# Designing a nanobody against a Peronosporaceae polyprotein

The target is a Peronosporaceae polyprotein, possibly a single domain of it: MTPRLHEFKMDAGTAMAKHLNAFDELVVGIQKLGEPVDEARQLVVLLNSLPAEYELISSIIENAKDITLTEVKEKLLKECERL

The starting nanobody, numbered sequentially rather than by an antibody scheme: DVQLVESGGGLVQAGGSLRLSCAASGFTFSDHNMYWGRQAPGKGREWVSGISADGKKTAYASSVKGRFTISRDNAKNTLYLQMNNLKPEDTALYYCVKLPSDPSSSSSLLGLLFYWGQGTQVTVSS

Modelled complex:
Amino acid sequence: MTPRLHEFKMDAGTAMAKHLNAFDELVVGIQKLGEPVDEARQLVVLLNSLPAEYELISSIIENAKDITLTEVKEKLLKECERL
Amino acid sequence: DVQLVESGGGLVQAGGSLRLSCAASGFTFSDHNMYWGRQAPGKGREWVSGISADGKKTAYASSVKGRFTISRDNAKNTLYLQMNNLKPEDTALYYCVKLPSDPSSSSSLLGLLFYWGQGTQVTVSS
């Protein structure tokens, strides 16, 4: 059996709110085990989890100065509504 | 290099129990936190439970808290999930998860990357 590296990814057809809830539960669970998960690391994982239709907003977020994780989640929820 | 092999899945009636195992190799098992995840048909991936390297801290998703118990045996390099009072909504492919050796995403490009096994199917009939 060849070992494989799997990534946290948003499945097609999944509502953004549901994806964000799954992400939040993952982060809280890791933190409860004593693992620090800083905001920059959370942002990288969240953005890398998104499918191709979010590439433009992901690029804008990656180039934004001083954007918070809360602001990112709000932008992703609004983008999902527009799409 | 890293290998995670799940077993113990099967078909069970609602209210029943199963115990999943995950045999780990290719890394120092006792140095790492370990996790269970699942993916139900037509749904996204869901975090289920986690356990610290020494086995003293545990965490559970709200959907399974009180019914599932995570444990580990560091001498056998094996992770366990005891699942009790199973419900049809617990039907999923279950897989064990290891975070990378550097959970801070040492290269920034990798982020929180997870090593996953192939999974073991759990099917709960009503």

Every structure and binding outcome here is a prediction from a modelled interface, not a measurement.

## Trial 1: L99K/L112F

With these two CDR3 substitutions, the modelled interaction gets much stronger. The starting nanobody has no reliable placement, but now binder Phe112 lies against target Leu26, Val27, Ile30, Val37 and Val45, and its backbone hydrogen-bonds to that of target Phe8. Binder Lys99 just reaches target Glu35. An aromatic ring plausibly fills this hydrophobic patch better than leucine, although neither substitution is tested alone. This becomes the working design.

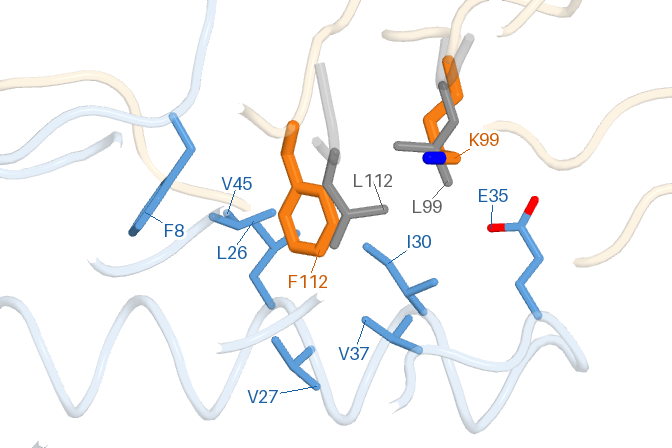
L112F and L99K near target Phe8, Leu26, Ile30 and Glu35, with old side chains gray, new ones orange and target residues blue. Here and below, any dashes link polar atoms that lie close in one sampled model; the description keeps to bonds found in a majority of the models.

## Trial 2: K57Q/F114I

The predicted effect is strongly negative. In the working design, CDR2 Lys57 rests on target Leu33, while CDR3 Phe114 covers target Leu26 and pairs backbones with target His6. The variant cannot be placed reliably. Isoleucine may cover Leu26 less well than a ring, but the shorter, neutral Gln57 could also contribute.

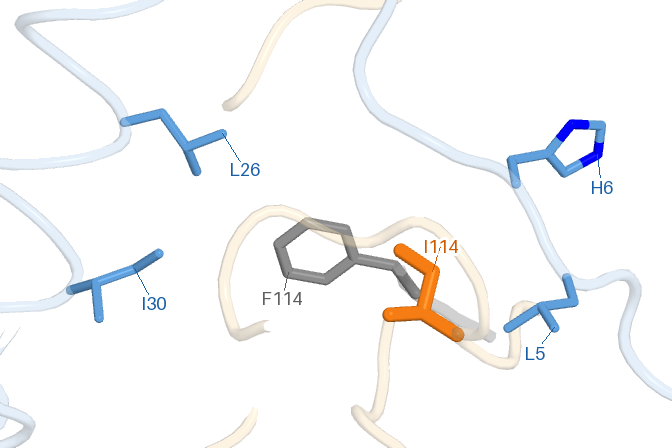
F114I overlaid on the earlier pose, near target Leu5, His6, Leu26 and Ile30.

## Trial 3: S52A/K99H

This variant is predicted to bind much worse. CDR2 position 52 grazes target Leu33 as either serine or alanine. Binder His99 lightly touches target Ile30 and Glu35, and binder Phe112 loses its backbone bond to target Phe8. Histidine, shorter and mostly neutral, is probably a poorer partner for glutamate, though the contacts do not show why the backbone bond goes.

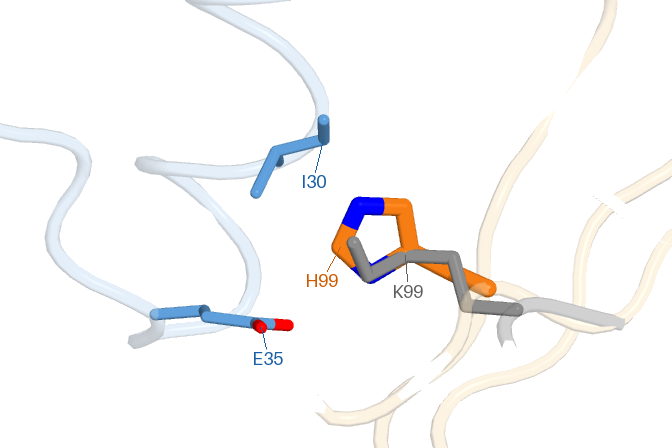
K99H beside target Ile30 and Glu35.

## Trial 4: Y35W/G50R

These substitutions are expected to hurt badly. CDR1 Tyr35 sits against target Leu33, which CDR2 Gly50 only skims. Both replacements add bulk near the same leucine, and arginine brings a charge too, so crowding may explain why no dependable pose remains.

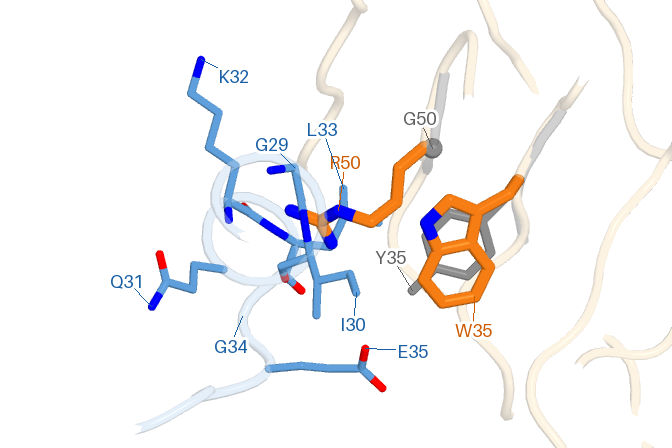
Y35W and G50R overlaid on the earlier pose, near target Gly29, Ile30, Lys32 and Leu33.

## Trial 5: G111I/F112Y/L113N

The modelled interaction gets far weaker with this CDR3 trio. Beforehand, the backbone of binder Gly111 hydrogen-bonds to target Arg41, binder Phe112 occupies the hydrophobic patch, and binder Leu113 lies on target Leu5 and Glu7. Afterwards the placement is uncertain. Restricting the glycine backbone, putting a hydroxyl among nonpolar side chains or shrinking the contact at 113 could each be responsible.

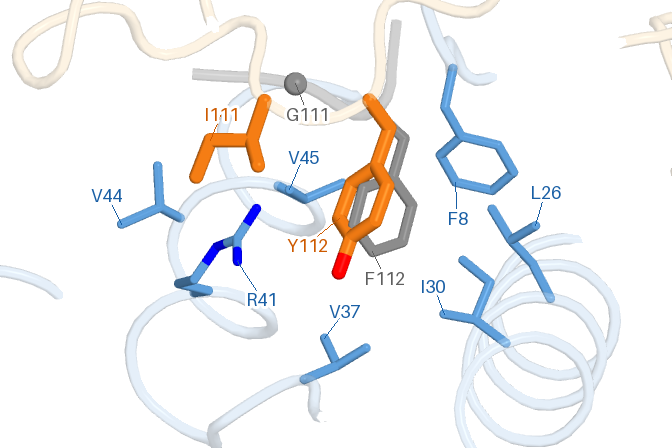
F112Y and G111I near target Phe8, Leu26, Ile30, Val37 and Arg41.

## Trial 6: L110S/L113Y

This CDR3 pair makes a better predicted binder. Position 110 gives up leucine's contact with target Asn48 and, as serine, hydrogen-bonds through its backbone to target Arg41. Binder Tyr113 keeps the packing on target Leu5 and Glu7 and adds a hydrogen bond to Glu7. Tyrosine seems well suited to a strand offering both a nonpolar surface and a carboxylate, although either substitution could supply the gain. Both enter the working design.

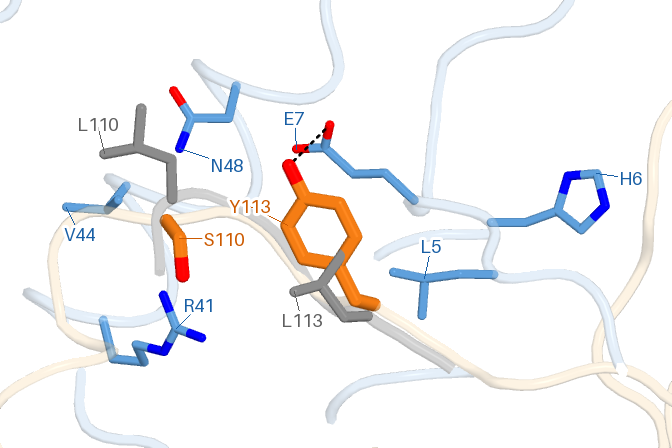
L113Y and L110S near target Leu5, Glu7, Arg41 and Asn48.

## Trial 7: N33H/S106G/L109R

Predicted binding is essentially unchanged. CDR1 His33 leans on target Leu33 as the asparagine does, and CDR3 position 106 has no lasting target contact either way. Binder Leu109 only brushes target Arg41, Val44 and Asn48, whereas Arg109 makes a backbone hydrogen bond to Arg41. That bond brings no net benefit, and the working design stays as it is.

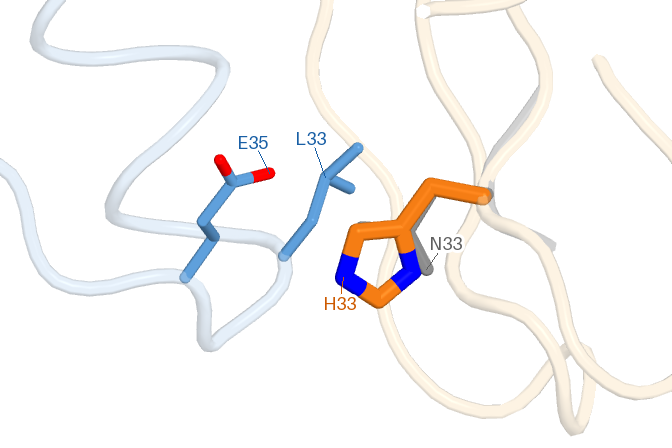
N33H beside target Leu33 and Glu35.

## Trial 8: S110K/Y113R/Y115H

Here the predicted effect is negative and large. These CDR3 substitutions replace Ser110, whose backbone bonds to target Arg41, and the tyrosines lying on target Pro3, Leu5 and Glu7. No convincing pose survives. Arg113 might have paired with Glu7, but the lost tyrosine packing, or a lysine close to the positive Arg41, may outweigh that.

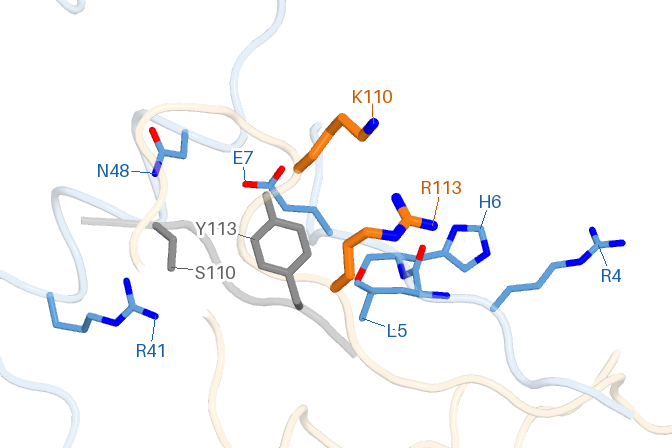
Y113R and S110K overlaid on the earlier pose, near target Leu5, Glu7 and Arg41.

## Trial 9: L109K/F112I

The result is a much poorer predicted binder. Binder Leu109 has only glancing contacts, while binder Phe112 is by now surrounded by target Leu26, Ile30, Val37, Arg41 and Val45. The variant has no trustworthy placement. Since position 109 tolerates a positive residue in trial 7, suspicion falls on Ile112, which is hydrophobic but smaller and branched close to the backbone.

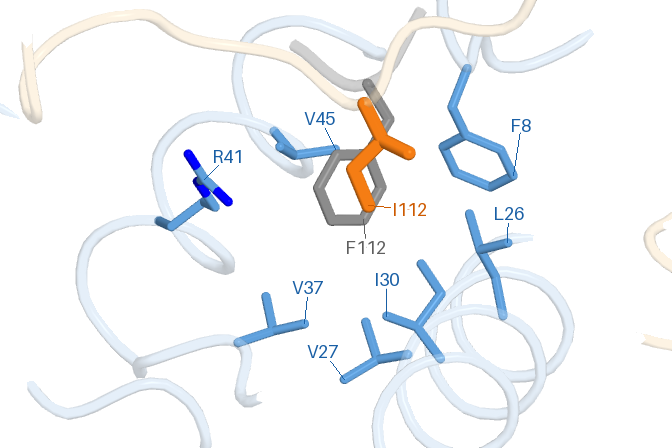
F112I among target Phe8, Leu26, Ile30, Val37 and Val45.

## Trial 10: K99I/Y113L

The modelled interaction weakens sharply. In the current working design, binder Lys99 forms a salt bridge with target Glu35, and binder Tyr113 hydrogen-bonds to target Glu7. Neither aliphatic replacement can do that chemistry, and the pose becomes unreliable. Leu113 supports a pose in trial 1, which suggests that losing the lysine is the more serious change.

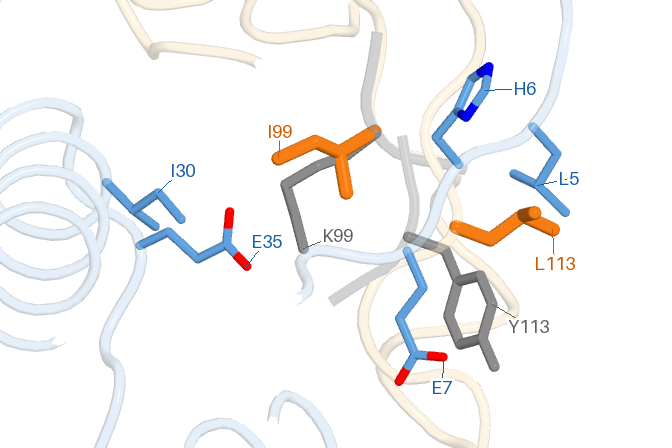
Y113L and K99I overlaid on the earlier pose, near target Leu5, Glu7, Ile30 and Glu35.

## Trial 11: N33P/F112M

This pair is expected to hurt considerably. Binder Asn33 normally touches target Leu33, and binder Phe112 fills the hydrophobic patch; with both replaced, the nanobody finds no well-defined position. Flexible methionine may be a poor stand-in for a flat ring, though proline could also distort CDR1.

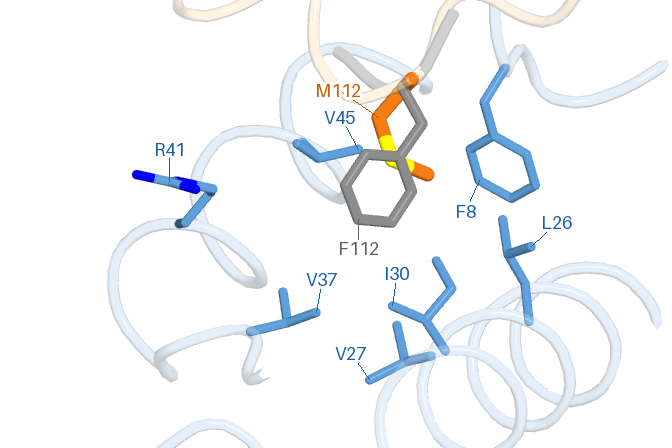
F112M among target Phe8, Leu26, Ile30, Val37 and Val45.

## Trial 12: N33W/I51F/Y115L

The nanobody is predicted to bind far worse. It still has a pose, in which binder Trp33 lies on target Leu33 and hydrogen-bonds to its backbone, while CDR2 Phe51 grazes that leucine just as isoleucine does. Binder Ala59 also gains contact with Leu33, and framework Gly44 gains a backbone bond to target Asp11.

The visible loss is in CDR3, where Leu115 keeps target Leu5 but no longer reaches target Pro3. Aromatic rings stack well on proline, so this may matter, but the contacts do not fully explain so large a drop.

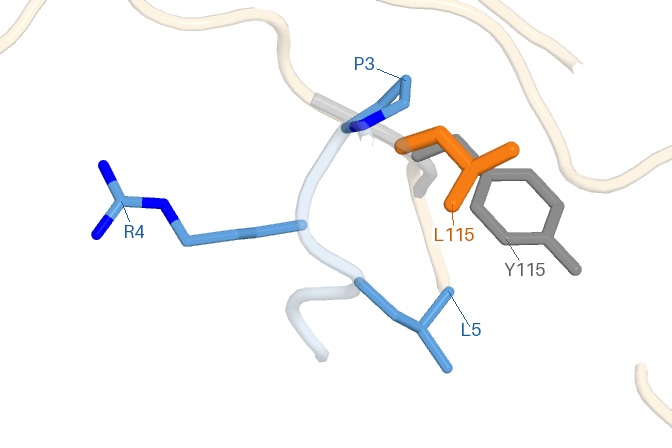
Y115L beside target Pro3, Arg4 and Leu5.

## Trial 13: S108F/F114D

These CDR3 substitutions have a strongly negative predicted effect. Binder Ser108 makes only slight contact with target Arg41 and Val44, whereas binder Phe114 shields target Leu26. The variant's placement is unreliable. A carboxylate against leucine is likely to be costly, and the added bulk at 108 may not fit either.

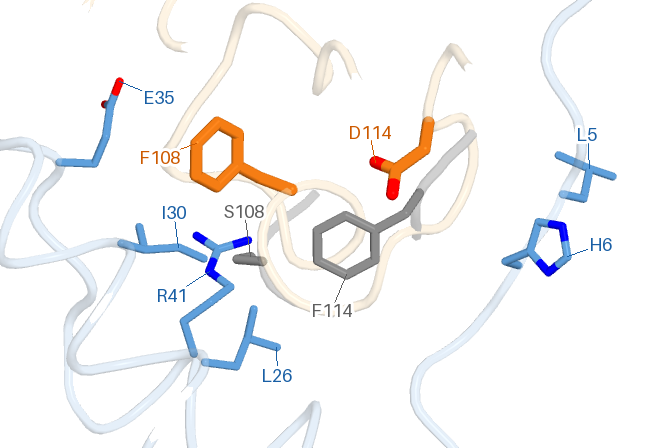
F114D and S108F near target His6, Leu26, Ile30 and Arg41.

## Trial 14: S107Y/Y113P

The modelled interaction becomes much weaker. In CDR3, the backbone of Ser107 hydrogen-bonds to target Arg41, and Tyr113 sits between Phe112 and Phe114, which both pair with the target's backbone. Proline removes the tyrosine's bond to target Glu7 and probably disturbs this strand-like stretch. That could account for the lack of a settled pose, as could the larger residue at 107.

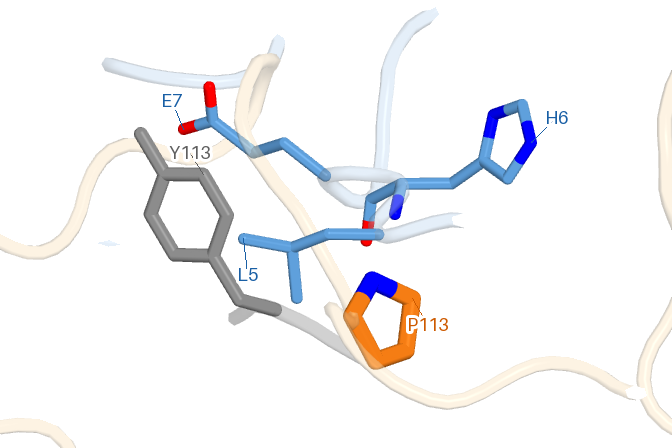
Y113P overlaid on the earlier pose, near target Leu5, His6 and Glu7.

## Trial 15: K57W/T58Y

This CDR2 variant is a far poorer predicted binder. Binder Lys57 rests on target Leu33, and binder Thr58 skims target Lys32 and Leu33. With aromatics at both positions, no credible pose emerges. The end of this target helix may offer no recess for large rings, or the lysine itself may be needed.

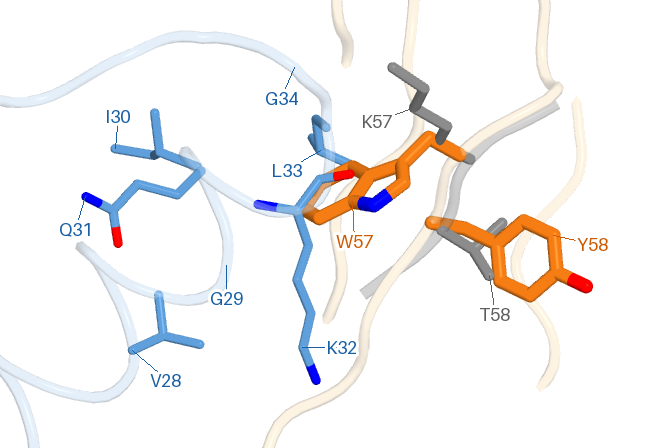
K57W and T58Y overlaid on the earlier pose, near target Gly29, Lys32 and Leu33.

## Trial 16: N33H/P100K/L109R

Together these substitutions are expected to help. Binder His33 keeps the contact with target Leu33, and CDR3 Lys100 lies against target Leu5, which the proline hardly reaches. Binder Arg109 replaces leucine's glancing contacts with a salt bridge to target Glu62 and a backbone hydrogen bond to target Asn48. Binder Tyr35 and Lys99 both gain packing on target Ile30. On the other side of the balance, binder Phe112 leaves target Leu26, and binder Asp102 comes close to the like-charged target Glu35.

N33H and L109R bring no gain in trial 7, where they accompany S106G and the salt bridge is absent. Lys100 may let the loop settle so that the arginine reaches Glu62, or Gly106 may have masked a benefit. All three substitutions pass into the working design.

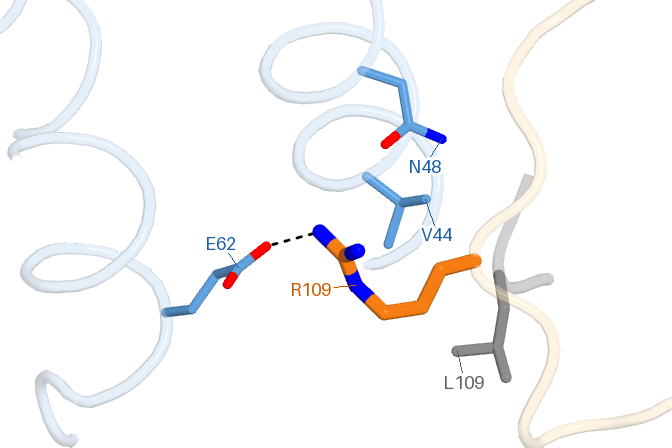
L109R near target Val44, Asn48 and Glu62.

## Trial 17: S52Y/D102Y

The predicted effect is heavily negative. CDR3 Asp102 sits near target Glu35 but also forms a salt bridge with target Arg41, so tyrosine removes an attraction along with the repulsion. CDR2 Tyr52 adds bulk where serine only skirts target Leu33. Either change might explain why the pose is no longer dependable.

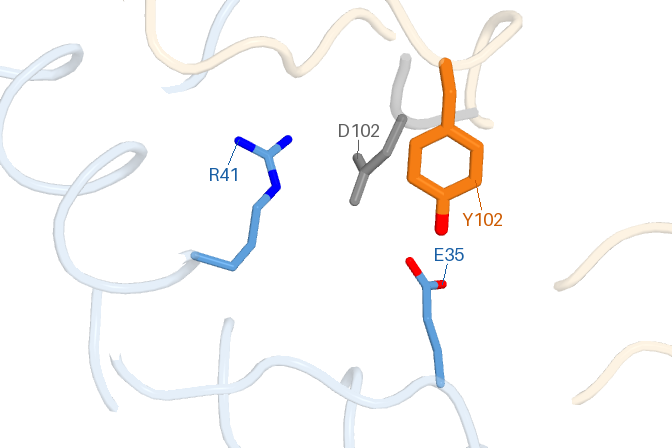
D102Y overlaid on the earlier pose, near target Glu35 and Arg41.

## Trial 18: I51W/K57M

With this CDR2 pair, the nanobody is predicted to bind much worse. Binder Ile51 has only marginal contact with target Leu33, while binder Lys57 lies against it. Methionine should be able to mimic lysine's nonpolar stem, yet the variant cannot be placed with confidence. Tryptophan may disrupt the nanobody's own packing, or the charge at 57 may matter; the contacts do not distinguish these.

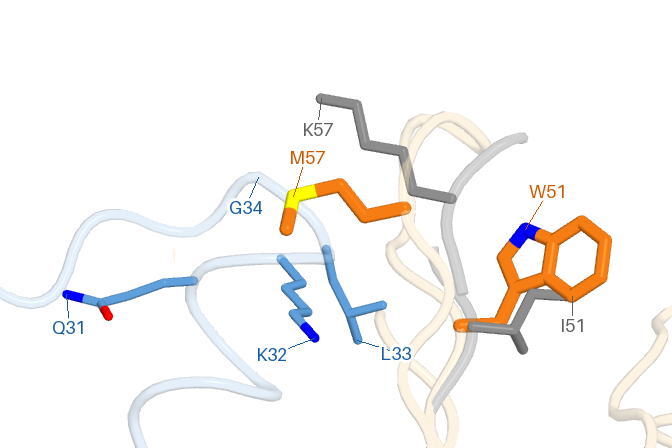
K57M and I51W overlaid on the earlier pose, near target Lys32, Leu33 and Gly34.

## The resulting design

The best design is that of trial 16, carrying N33H/L99K/P100K/L109R/L110S/L112F/L113Y. It has a confidently modelled interface and is predicted to bind far better than the start.

Its sequence: DVQLVESGGGLVQAGGSLRLSCAASGFTFSDHHMYWGRQAPGKGREWVSGISADGKKTAYASSVKGRFTISRDNAKNTLYLQMNNLKPEDTALYYCVKKKSDPSSSSSRSGFYFYWGQGTQVTVSS

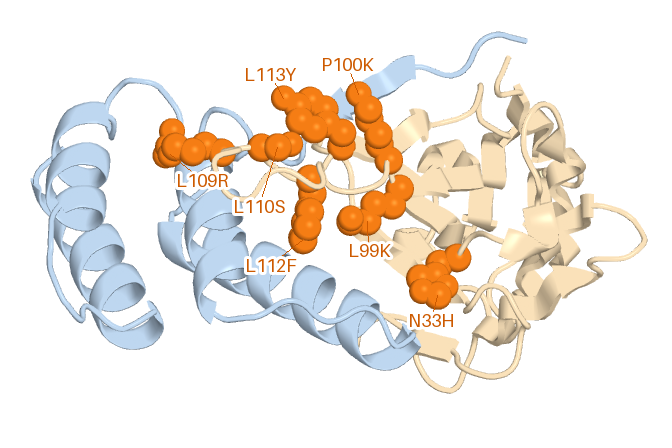
The final complex, with the target pale blue, the binder pale orange and side chains that differ from the start as orange spheres.

## What this target wants from a binder

The predictions favor a CDR3 that runs along the target's N-terminal strand, with binder Phe112, Phe114 and framework Trp116 pairing backbones with target Phe8, His6 and Arg4. Aromatic side chains line this stretch of the binder. Phe112 fills the patch around target Ile30, Val37 and Val45, Phe114 covers target Leu26, Tyr113 bonds to target Glu7, and Tyr115 lies on target Pro3 and Leu5.

Around that core, the models favor complementary charges: binder Lys99 for target Glu35, binder Asp102 for target Arg41, and binder Arg109 for target Glu62. Small residues at binder 110 and 111 offer their backbones to Arg41, and binder Lys100 packs on target Leu5. Binder His33, Tyr35 and Lys57 gather around target Leu33, while framework Trp47 rests on the same helix.

The predictions argue against replacing either phenylalanine, putting proline in the paired stretch, removing Lys57, Lys99 or Asp102, or crowding Leu33 with larger CDR1 and CDR2 residues. Because substitutions are always tested in groups, these preferences are firmer for the combinations than for any single position.